Tuning a minibinder against a bacterial outer membrane barrel

The surface this binder covers is a stretch of beta strands and adjoining loops on a bacterial outer membrane protein with a beta-barrel domain. It mixes hydrophobic side chains and glycines with several acidic loop residues. The binder is an 83-residue design with three helices.

Target: MLRTLLLSMLFACTISCTYAQSNLEIQLGGSNFVGASINAVYNIPISKSGNQYLSPSFGIGVLAFEGPDVIIHAGLNYQVKSWGIGTEVSGFAQSPFWKSEDLGFIDMLVYPNLNYTFSGKKRWYLKLSTGAYFAFSKREMYDTKNSSFRFEGDVIPGAGLSVGYKI

Starting binder: SRLFLRLALEFVRYHLDIHRRYIRRARRRADDDDDDDDRGSPFERFFVRAIRRGLEGRLRALVAFQAALIVLTFYFFDRAASQ

In silico complex, binder last:
């Protein structure tokens, strides 16, 4: 009974996602820290009026200052009309092309944010975000072979600017 | 509204203050030949490396740009709340 109900709900959620509107974004800053990314945003309507969306997002980017740090991020945004509140989680991959000792300043970044979308009747739009950066580094523990992410340093304000296109 | 304006001003003040502190610490570390590149918090290590490579000007410009984005974000939220 419970297993069947859970599977049915998962199947219904999967089918509902096929009706979502997709956006492509170029993001400066935000979850990229001081980098830039290309994001896929998937807007899932969650209200009958059509003015509320739950919007998962995925992005791939690069850090702006030094070398090709690859940024991979995913997030979830709750959008009401033009404003939203969301959180994005970013991984800063040390590619096999670069030595890690030169690039190991941030391993994971969590970016809870407030955002506002400025759009007219056209398919393109502008999005502003403001939030906080929680930076994590991998730490090895004496009694384990595995590392864990540890929050380190201060919480620093963050901001982002995105230009998007509705597909 | 006065709440969103006060929040914006406080958040911008914190943003500028904390970046100023990180830049000052990073300058001191960048001048120290014995300083270990992998010490400190993630943001601290980033700022030290940026300053050692002569990118302090770009770093300060990005901090200013972020401050502008913070103000604009709160401004539009205030307008949305007022409508």
């Amino acid at each position: 009974m419970l297993r069947t109900l859970l599977l049915s709900m998962l199947f219904a959620c999967t089918i509902s996602c096929t009706y979502a509107q997709s956006n492509l974004e170029i993001q400066l800053g935000g979850s990229n820290f001081v980098g830039a990314s290309i994001n896929a945003v998937y807007n899932i309507p969650i209200s009958k009026s059509g003015n509320q969306y739950l919007s998962p997002s995925f992005g791939i980017g690069v850090l702006a200052f030094e070398g090709p740090d690859v940024i991979i991020h995913a997030g979830l945004n709750y959008q009401v009309k033009s404003w939203g509140i969301g959180t994005e989680v970013s991984g800063f991959a040390q590619s096999p092309f670069w030595k890690s000792e030169d690039l190991g300043f941030i391993d994971m970044l969590v970016y809870p944010n407030l955002n506002y979308t400025f759009s007219g009747k056209k398919r393109w739009y502008l999005k502003l975000s403001t939030g906080a950066y929680f930076a994590f580094s991998k730490r090895e523990m004496y009694d384990t072979k595995n590392s864990s992410f540890r929050f380190e340093g201060d919480v620093i304000p963050g901001a982002g600017l995105s230009v998007g296109y509705k597909i | 509204s006065r709440l969103f304006l006060r929040l914006a001003l406080e958040f911008v003040r914190y943003h500028l203050d904390i970046h100023r502190r990180y830049i000052r610490r990073a300058r001191r570390r960048a001048d120290d030949d014995d300083d270990d590149d992998d010490r400190g918090s993630p943001f601290e290590r980033f700022f030290v490396r940026a300053i050692r490579r002569g990118l302090e000007g770009r770093l300060r410009a990005l901090v200013a740009f972020q401050a502008a984005l913070i103000v604009l974000t709160f401004y539009f939220f205030d307008r949305a709340a007022s409508q």

Structures and binding outcomes alike are predictions from modelled interfaces, not measurements. Each mutant is built on and compared with the working design, the best so far. Mutations are always in the binder, and target residues are identified as such.

The first mutant combines p.Leu55Glu and p.Thr73Ile in helix 3. Leu55 rests against target Phe65 and Glu66, while Thr73 hydrogen-bonds to target Thr130. Relative to the working design, the pair makes a poorer predicted binder. Ile73 reaches more of the strands but cannot keep the hydrogen bond, and Glu55 loses contact with target Glu66, perhaps through charge repulsion.

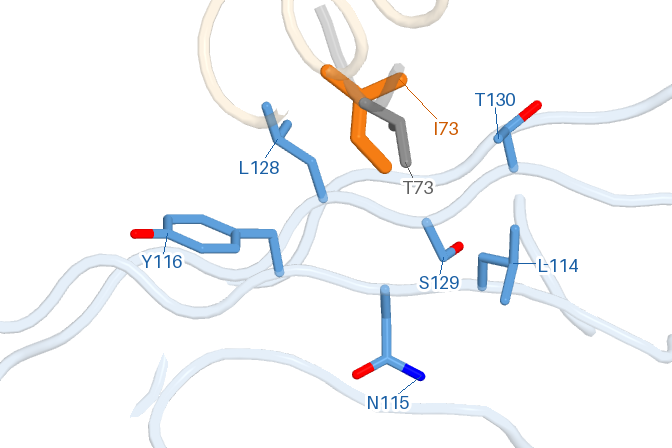
p.Thr73Ile near target Asn115, Leu128 and Thr130, with the old side chain gray, the new one orange and target residues blue. The close-ups each come from a single predicted structure, whose polar contacts are dashed; the discussion ignores those that don't recur across predictions.

Next come p.Phe43Tyr and p.Arg53Ile in helix 2. Phe43 nestles among target Phe33, Ile106, Tyr133, Ala135 and Ile156, and Arg53 forms a salt bridge with target Glu66. The modelled interaction is undermined. Tyr43 gains backbone hydrogen bonds but leaves target Ile106, and Ile53 cannot pair with an acid. Either loss could be responsible.

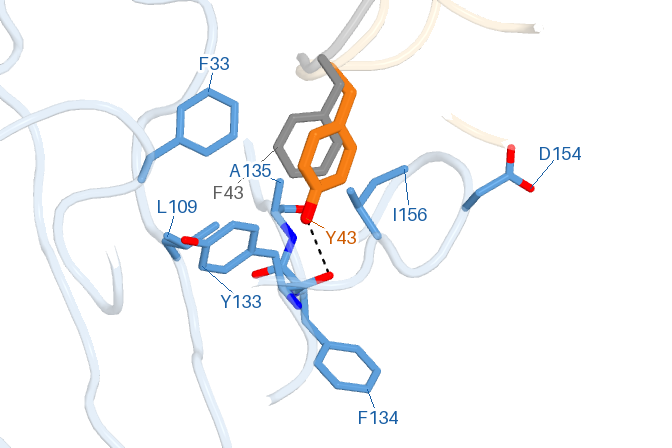
p.Phe43Tyr among target Phe33, Tyr133, Phe134 and Ala135.

p.Gly40Tyr alters a loop residue that grazes target Glu152, and p.Leu69Phe a helix 3 residue lying over target Ala159, Gly160 and Leu161. In predicted binding, the advantage goes to the working design. Tyr40 finds no firmer hold, while Phe69 adds target Leu128, so the contacts leave the decline unexplained.

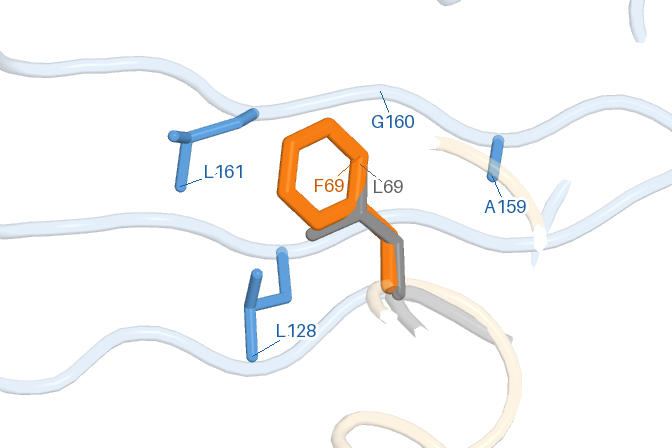
p.Leu69Phe beside target Leu128, Ala159, Gly160 and Leu161.

The next mutant carries p.Ile18Asn, p.Gln66Lys and p.Ile70Asn. Ile18, in helix 1, touches target Asp154 and Ile156, Gln66 meets target Ala159, and Ile70 meets target Thr130. Together they make a far poorer predicted binder. Asn18 shifts to target Pro157, Lys66 only skims its neighbours, and Asn70 hydrogen-bonds to target Thr130 in place of Thr73. Bringing polar groups and a charge into hydrophobic packing is probably costly.

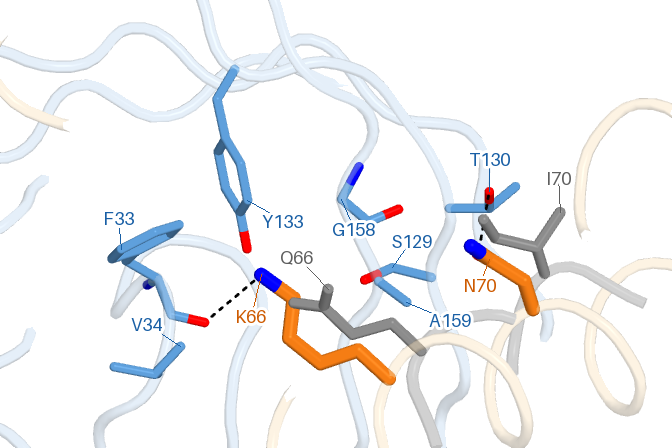
p.Gln66Lys and p.Ile70Asn near target Phe33, Thr130, Tyr133 and Ala159.

p.His19Leu, p.Leu59Gln and p.Leu72Arg change residues that respectively contact target Ile156, lean on target Phe65 and brush target Leu128. The computed interaction is severely undermined. No reliable bound arrangement emerges, though replacing helix 3 leucines with polar or charged residues is a plausible cause.

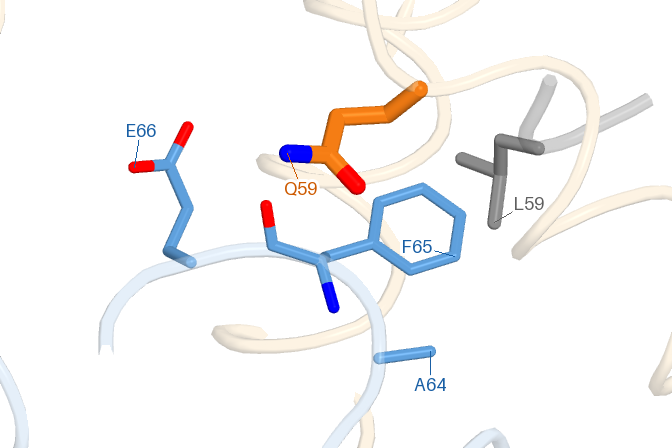
p.Leu59Gln, overlaid on the earlier design's pose, near target Ala64, Phe65 and Glu66.

p.Ser41Ala comes with p.Phe77Arg. Loop residue Ser41 lightly touches target Glu152 and Gly153, whereas Phe77 sits against target Trp83, Leu114, Asn115 and Tyr116. Predicted binding favors the working design by a wide margin. The mutant cannot be placed with confidence, and the likelier culprit is a charge in that largely hydrophobic patch.

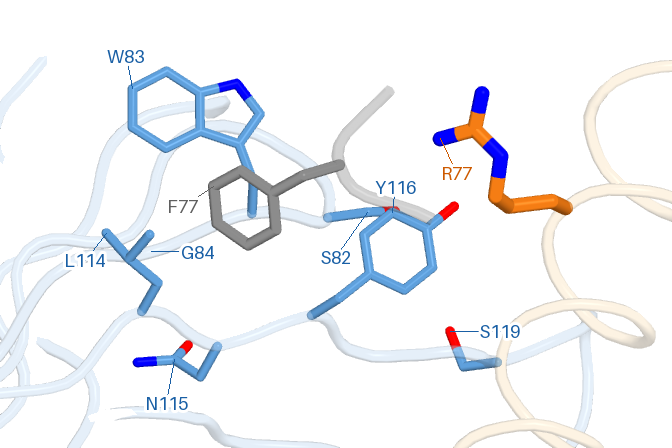
p.Phe77Arg, overlaid on the earlier design's pose, near target Trp83, Leu114 and Tyr116.

p.Ser41Asn changes the same loop residue, alongside p.Phe11Leu in helix 1, where Phe11 spans target Thr130 and Pro157. The pair makes a better predicted binder. Leu11 keeps only target Pro157, but binder Phe74 now meets target Thr130, and Asn41 settles against target Glu152 and Gly153. The longer polar side chain may suit this acidic loop. Both mutations join the working design.

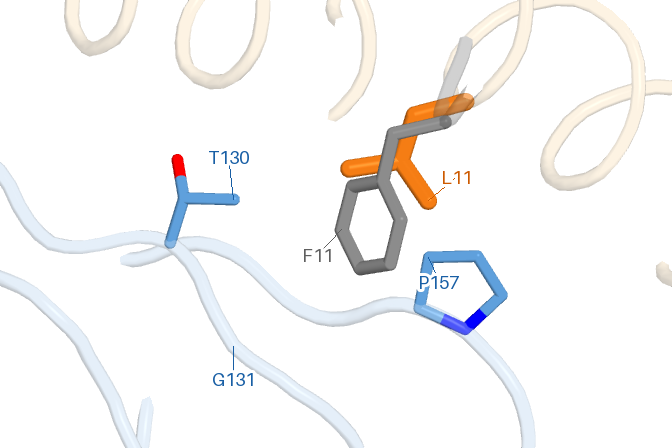
p.Phe11Leu near target Thr130, Gly131 and Pro157.

Next are p.Leu55Val and p.Phe76Val. Leu55 now only grazes target Ala64, and Phe76 contacts target Tyr116, Phe118 and Leu128. The modelled interaction is reinforced. Val55 rests on target Phe65, Val76 keeps the ring's partners, and binder Arg49 gains a salt bridge to target Asp69. Smaller hydrophobic residues may let helix 3 seat more comfortably. Both are carried forward.

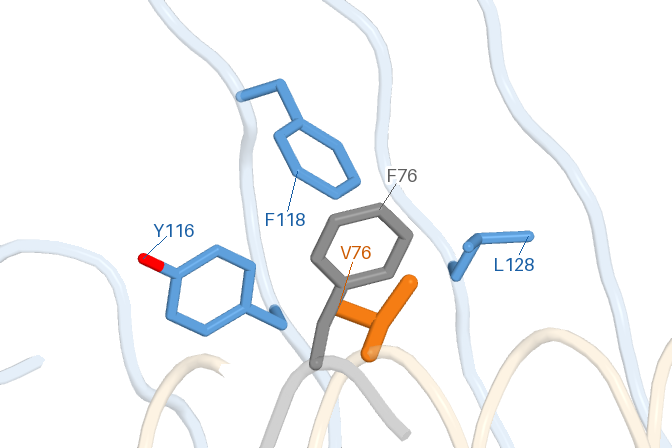
p.Phe76Val against target Tyr116, Phe118 and Leu128.

p.Arg2Glu changes a residue with no lasting target contact, and p.Asn41Pro removes the side chain lying against target Glu152 and Gly153. The predicted advantage stays with the working design. Glu2 makes no steady contact either, and Pro41 retains only target Gly153. Losing target Glu152 may matter, although the charge reversal could also contribute.

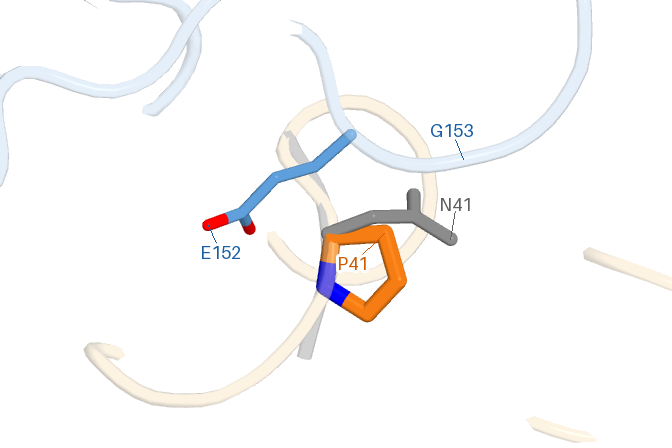
p.Asn41Pro beside target Glu152 and Gly153.

p.Asn41Leu revisits that loop contact, together with p.Phe65Trp, where the binder's own Phe65 touches target Leu28. The result is a far poorer predicted binder. Trp65 keeps its partner, while Leu41 moves to target Asp154 and neighbouring Pro42 loses target Ile106 and Ser137. Leucine may fit poorly beside the acidic loop, but the bulkier tryptophan is not excluded.

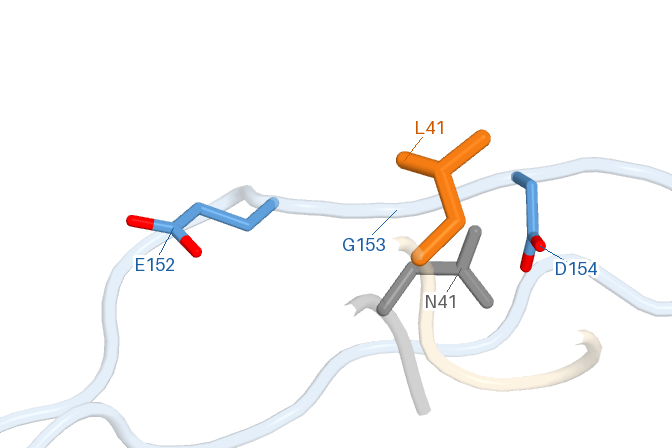
p.Asn41Leu near target Glu152, Gly153 and Asp154.

p.Tyr22Thr, p.Arg45Glu and p.Phe46Ile arrive together. Tyr22 hydrogen-bonds to target Asp154, and Arg45 to target Ser137 and the Phe105 backbone. Phe46 fills a hydrophobic cluster of target Phe33, Val34, Leu63, Phe65, Phe105 and Ile106. The computed interaction is undermined. Thr22 loses touch, Glu45 merely brushes target Asp107, and Ile46 keeps only part of the cluster. These losses probably outweigh removing the like charge near target Arg139.

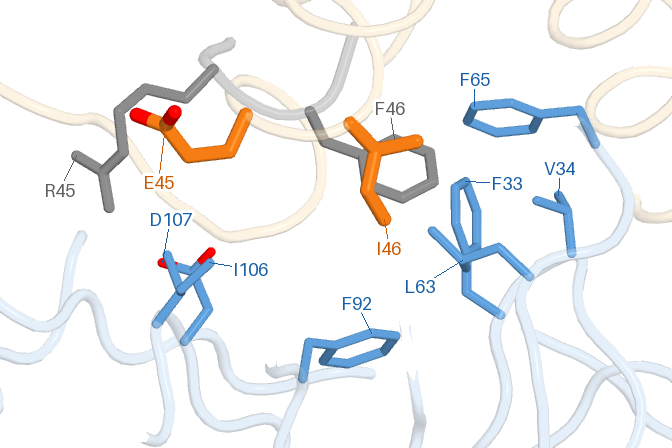
p.Phe46Ile and p.Arg45Glu near target Phe33, Leu63, Phe65 and Asp107.

In helix 1, p.His15Phe replaces a residue that touches target Pro157 and hydrogen-bonds to its backbone, while p.Ala30Val changes one without a steady partner. Predicted binding is roughly a tie. Val30 remains uninvolved, and Phe15 trades the hydrogen bond for contact with target Ile156, perhaps an even exchange. The working design is unchanged.

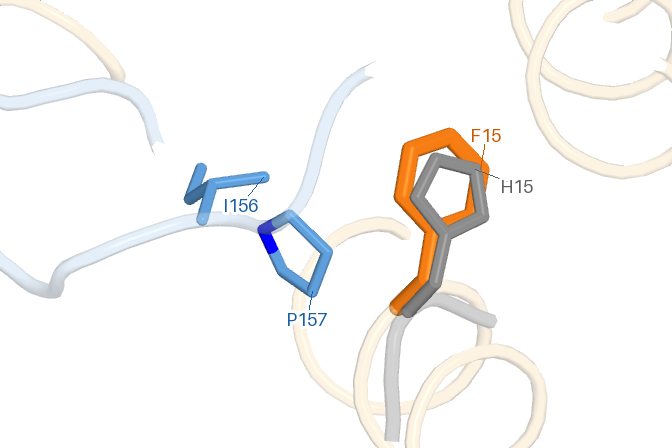
p.His15Phe beside target Ile156 and Pro157.

p.Leu11Pro and p.Val76Phe follow. Leu11 now just brushes target Pro157, and Val76 contacts target Tyr116, Phe118 and Leu128. The pair makes a poorer predicted binder. Both positions keep their partners, so their contacts give no explanation. Proline may disturb helix 1, and the restored ring may crowd helix 3.

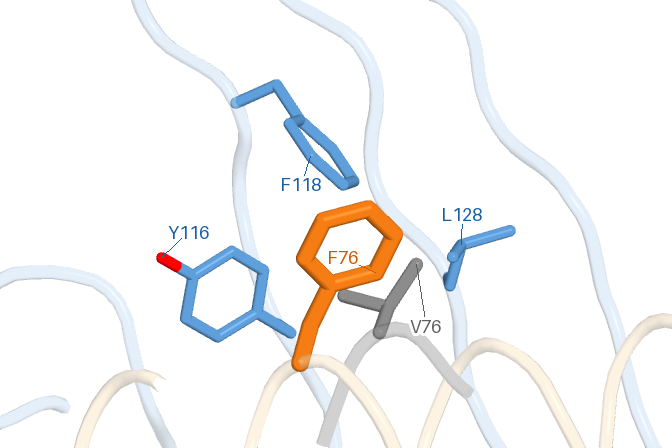
p.Val76Phe against target Tyr116, Phe118 and Leu128.

p.Leu72Ala and p.Ala80Val alter helix 3, where Leu72 now leans on target Leu128 and Ala80 on target Trp83 and Tyr116. The modelled interaction is undermined. Ala72 hardly reaches its partner, and Val80 gains no new one. Lost packing or crowding by the branched valine could account for this.

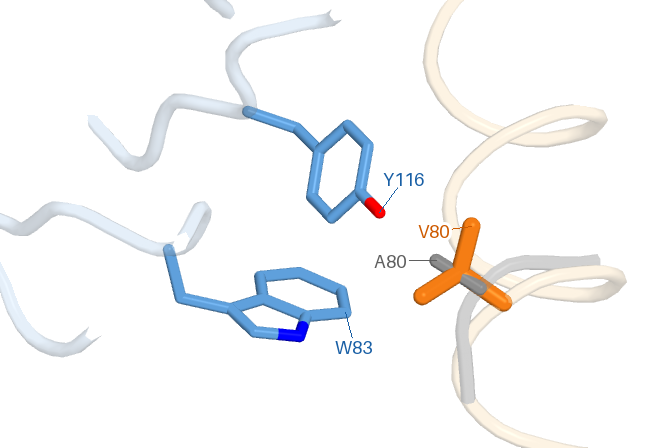
p.Ala80Val beside target Trp83 and Tyr116.

The next mutant combines p.Asp17Glu, p.Phe47Ala and p.Val63Ile. Of the old residues, only Phe47 holds a steady contact, with target Phe33. In predicted binding, the advantage goes to the mutant. None of the new side chains engages the target, but binder His19 now meets target Phe33 and Asn41 hydrogen-bonds to target Asp154. The benefit seems indirect, perhaps from helices resettling, and cannot be assigned to one mutation. All three are kept.

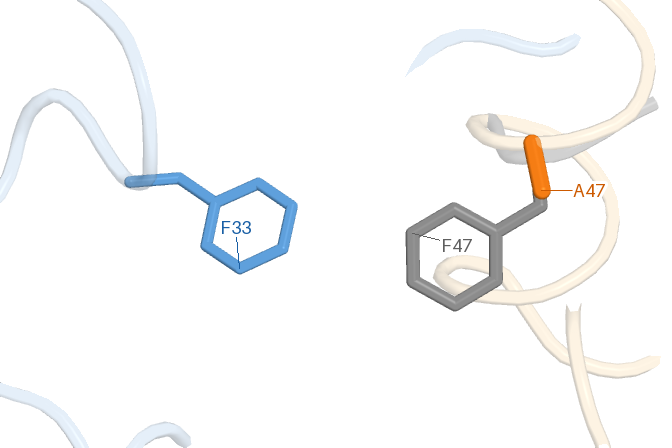
p.Phe47Ala near target Phe33.

p.His15Ser is paired with p.Asn41Pro. His15 touches target Pro157, while Asn41 contacts target Gly153 and hydrogen-bonds to target Asp154. They make an about equivalent predicted binder, and neither is adopted. Ser15 keeps its partner. Pro41 loses the hydrogen bond but this time touches target Glu152 as well as Gly153, suggesting that proline's effect here depends on context.

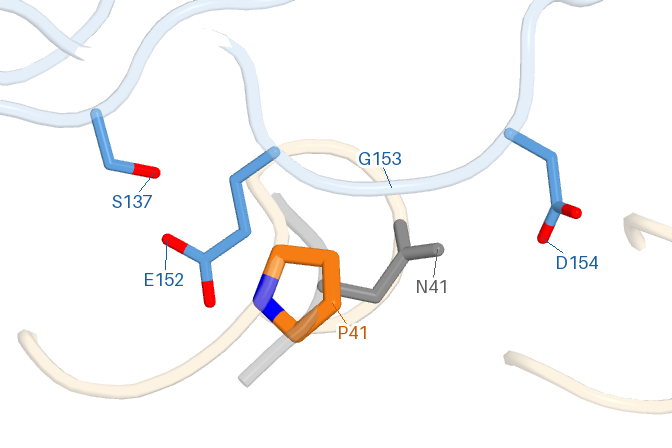
p.Asn41Pro near target Glu152, Gly153 and Asp154.

p.His19Pro, p.Arg49Ala and p.Leu69Phe each change a different helix. His19 touches target Phe33, Arg49 pairs with target Asp69 and rests on target Phe105, and Leu69 covers target Ala159 to Leu161. The computed interaction is severely undermined. With no dependable bound structure to inspect, a proline within a helix, a lost salt bridge and a larger side chain all remain suspects.

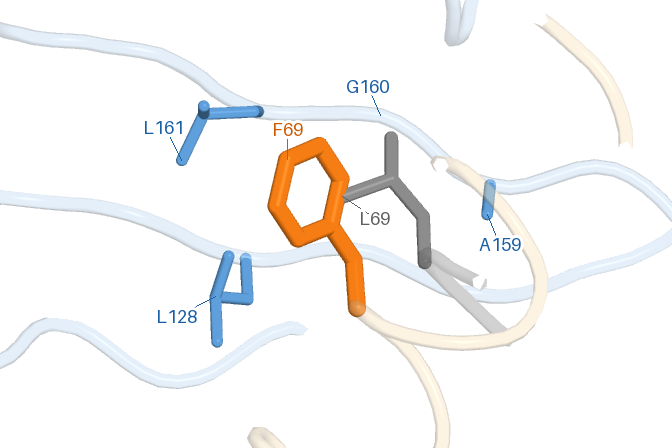
p.Leu69Phe, overlaid on the earlier design's pose, near target Leu128 and Ala159 to Leu161.

The best design overall carries p.Phe11Leu, p.Asp17Glu, p.Ser41Asn, p.Phe47Ala, p.Leu55Val, p.Val63Ile and p.Phe76Val. It is predicted to bind far better than the starting design, with a confidently modelled interface.

Final binder: SRLFLRLALELVRYHLEIHRRYIRRARRRADDDDDDDDRGNPFERFAVRAIRRGVEGRLRALIAFQAALIVLTFYVFDRAASQ

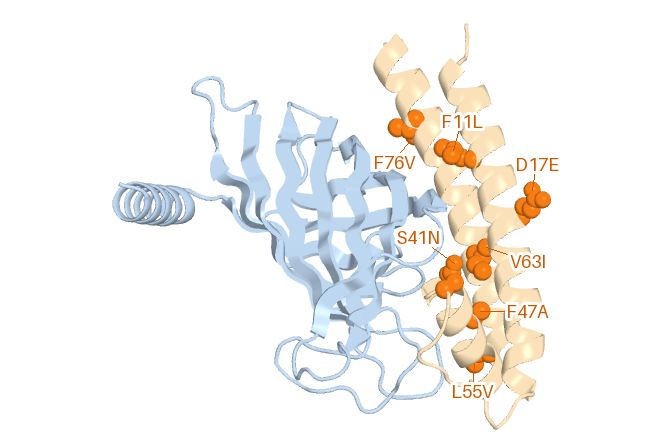
The whole final complex, with the target pale blue, the binder pale orange and side chains that differ from the start as orange spheres.

Because mutations always came in groups, the lessons for individual positions are inferences. The predictions favor aromatic anchors: Phe43 and Phe46 in the hydrophobic cluster around target Phe33, and Phe77 against target Trp83 and Tyr116. They favor aliphatic residues at binder positions 18, 59, 69 and 72, compact valines at 55 and 76, and alanine at 80.

At the target's acidic loops, they favor polar partners: Tyr22 and Asn41 for target Asp154, Arg45 for target Glu152, and Arg49, Arg53 and Arg58 around target Glu66 and Asp69. Binder position 15 appears tolerant. The changes to avoid are new charges or polar groups on the hydrophobic face of helix 3, prolines within helix 1, and removal of those arginines. Added bulk alone is no promise of better predicted binding.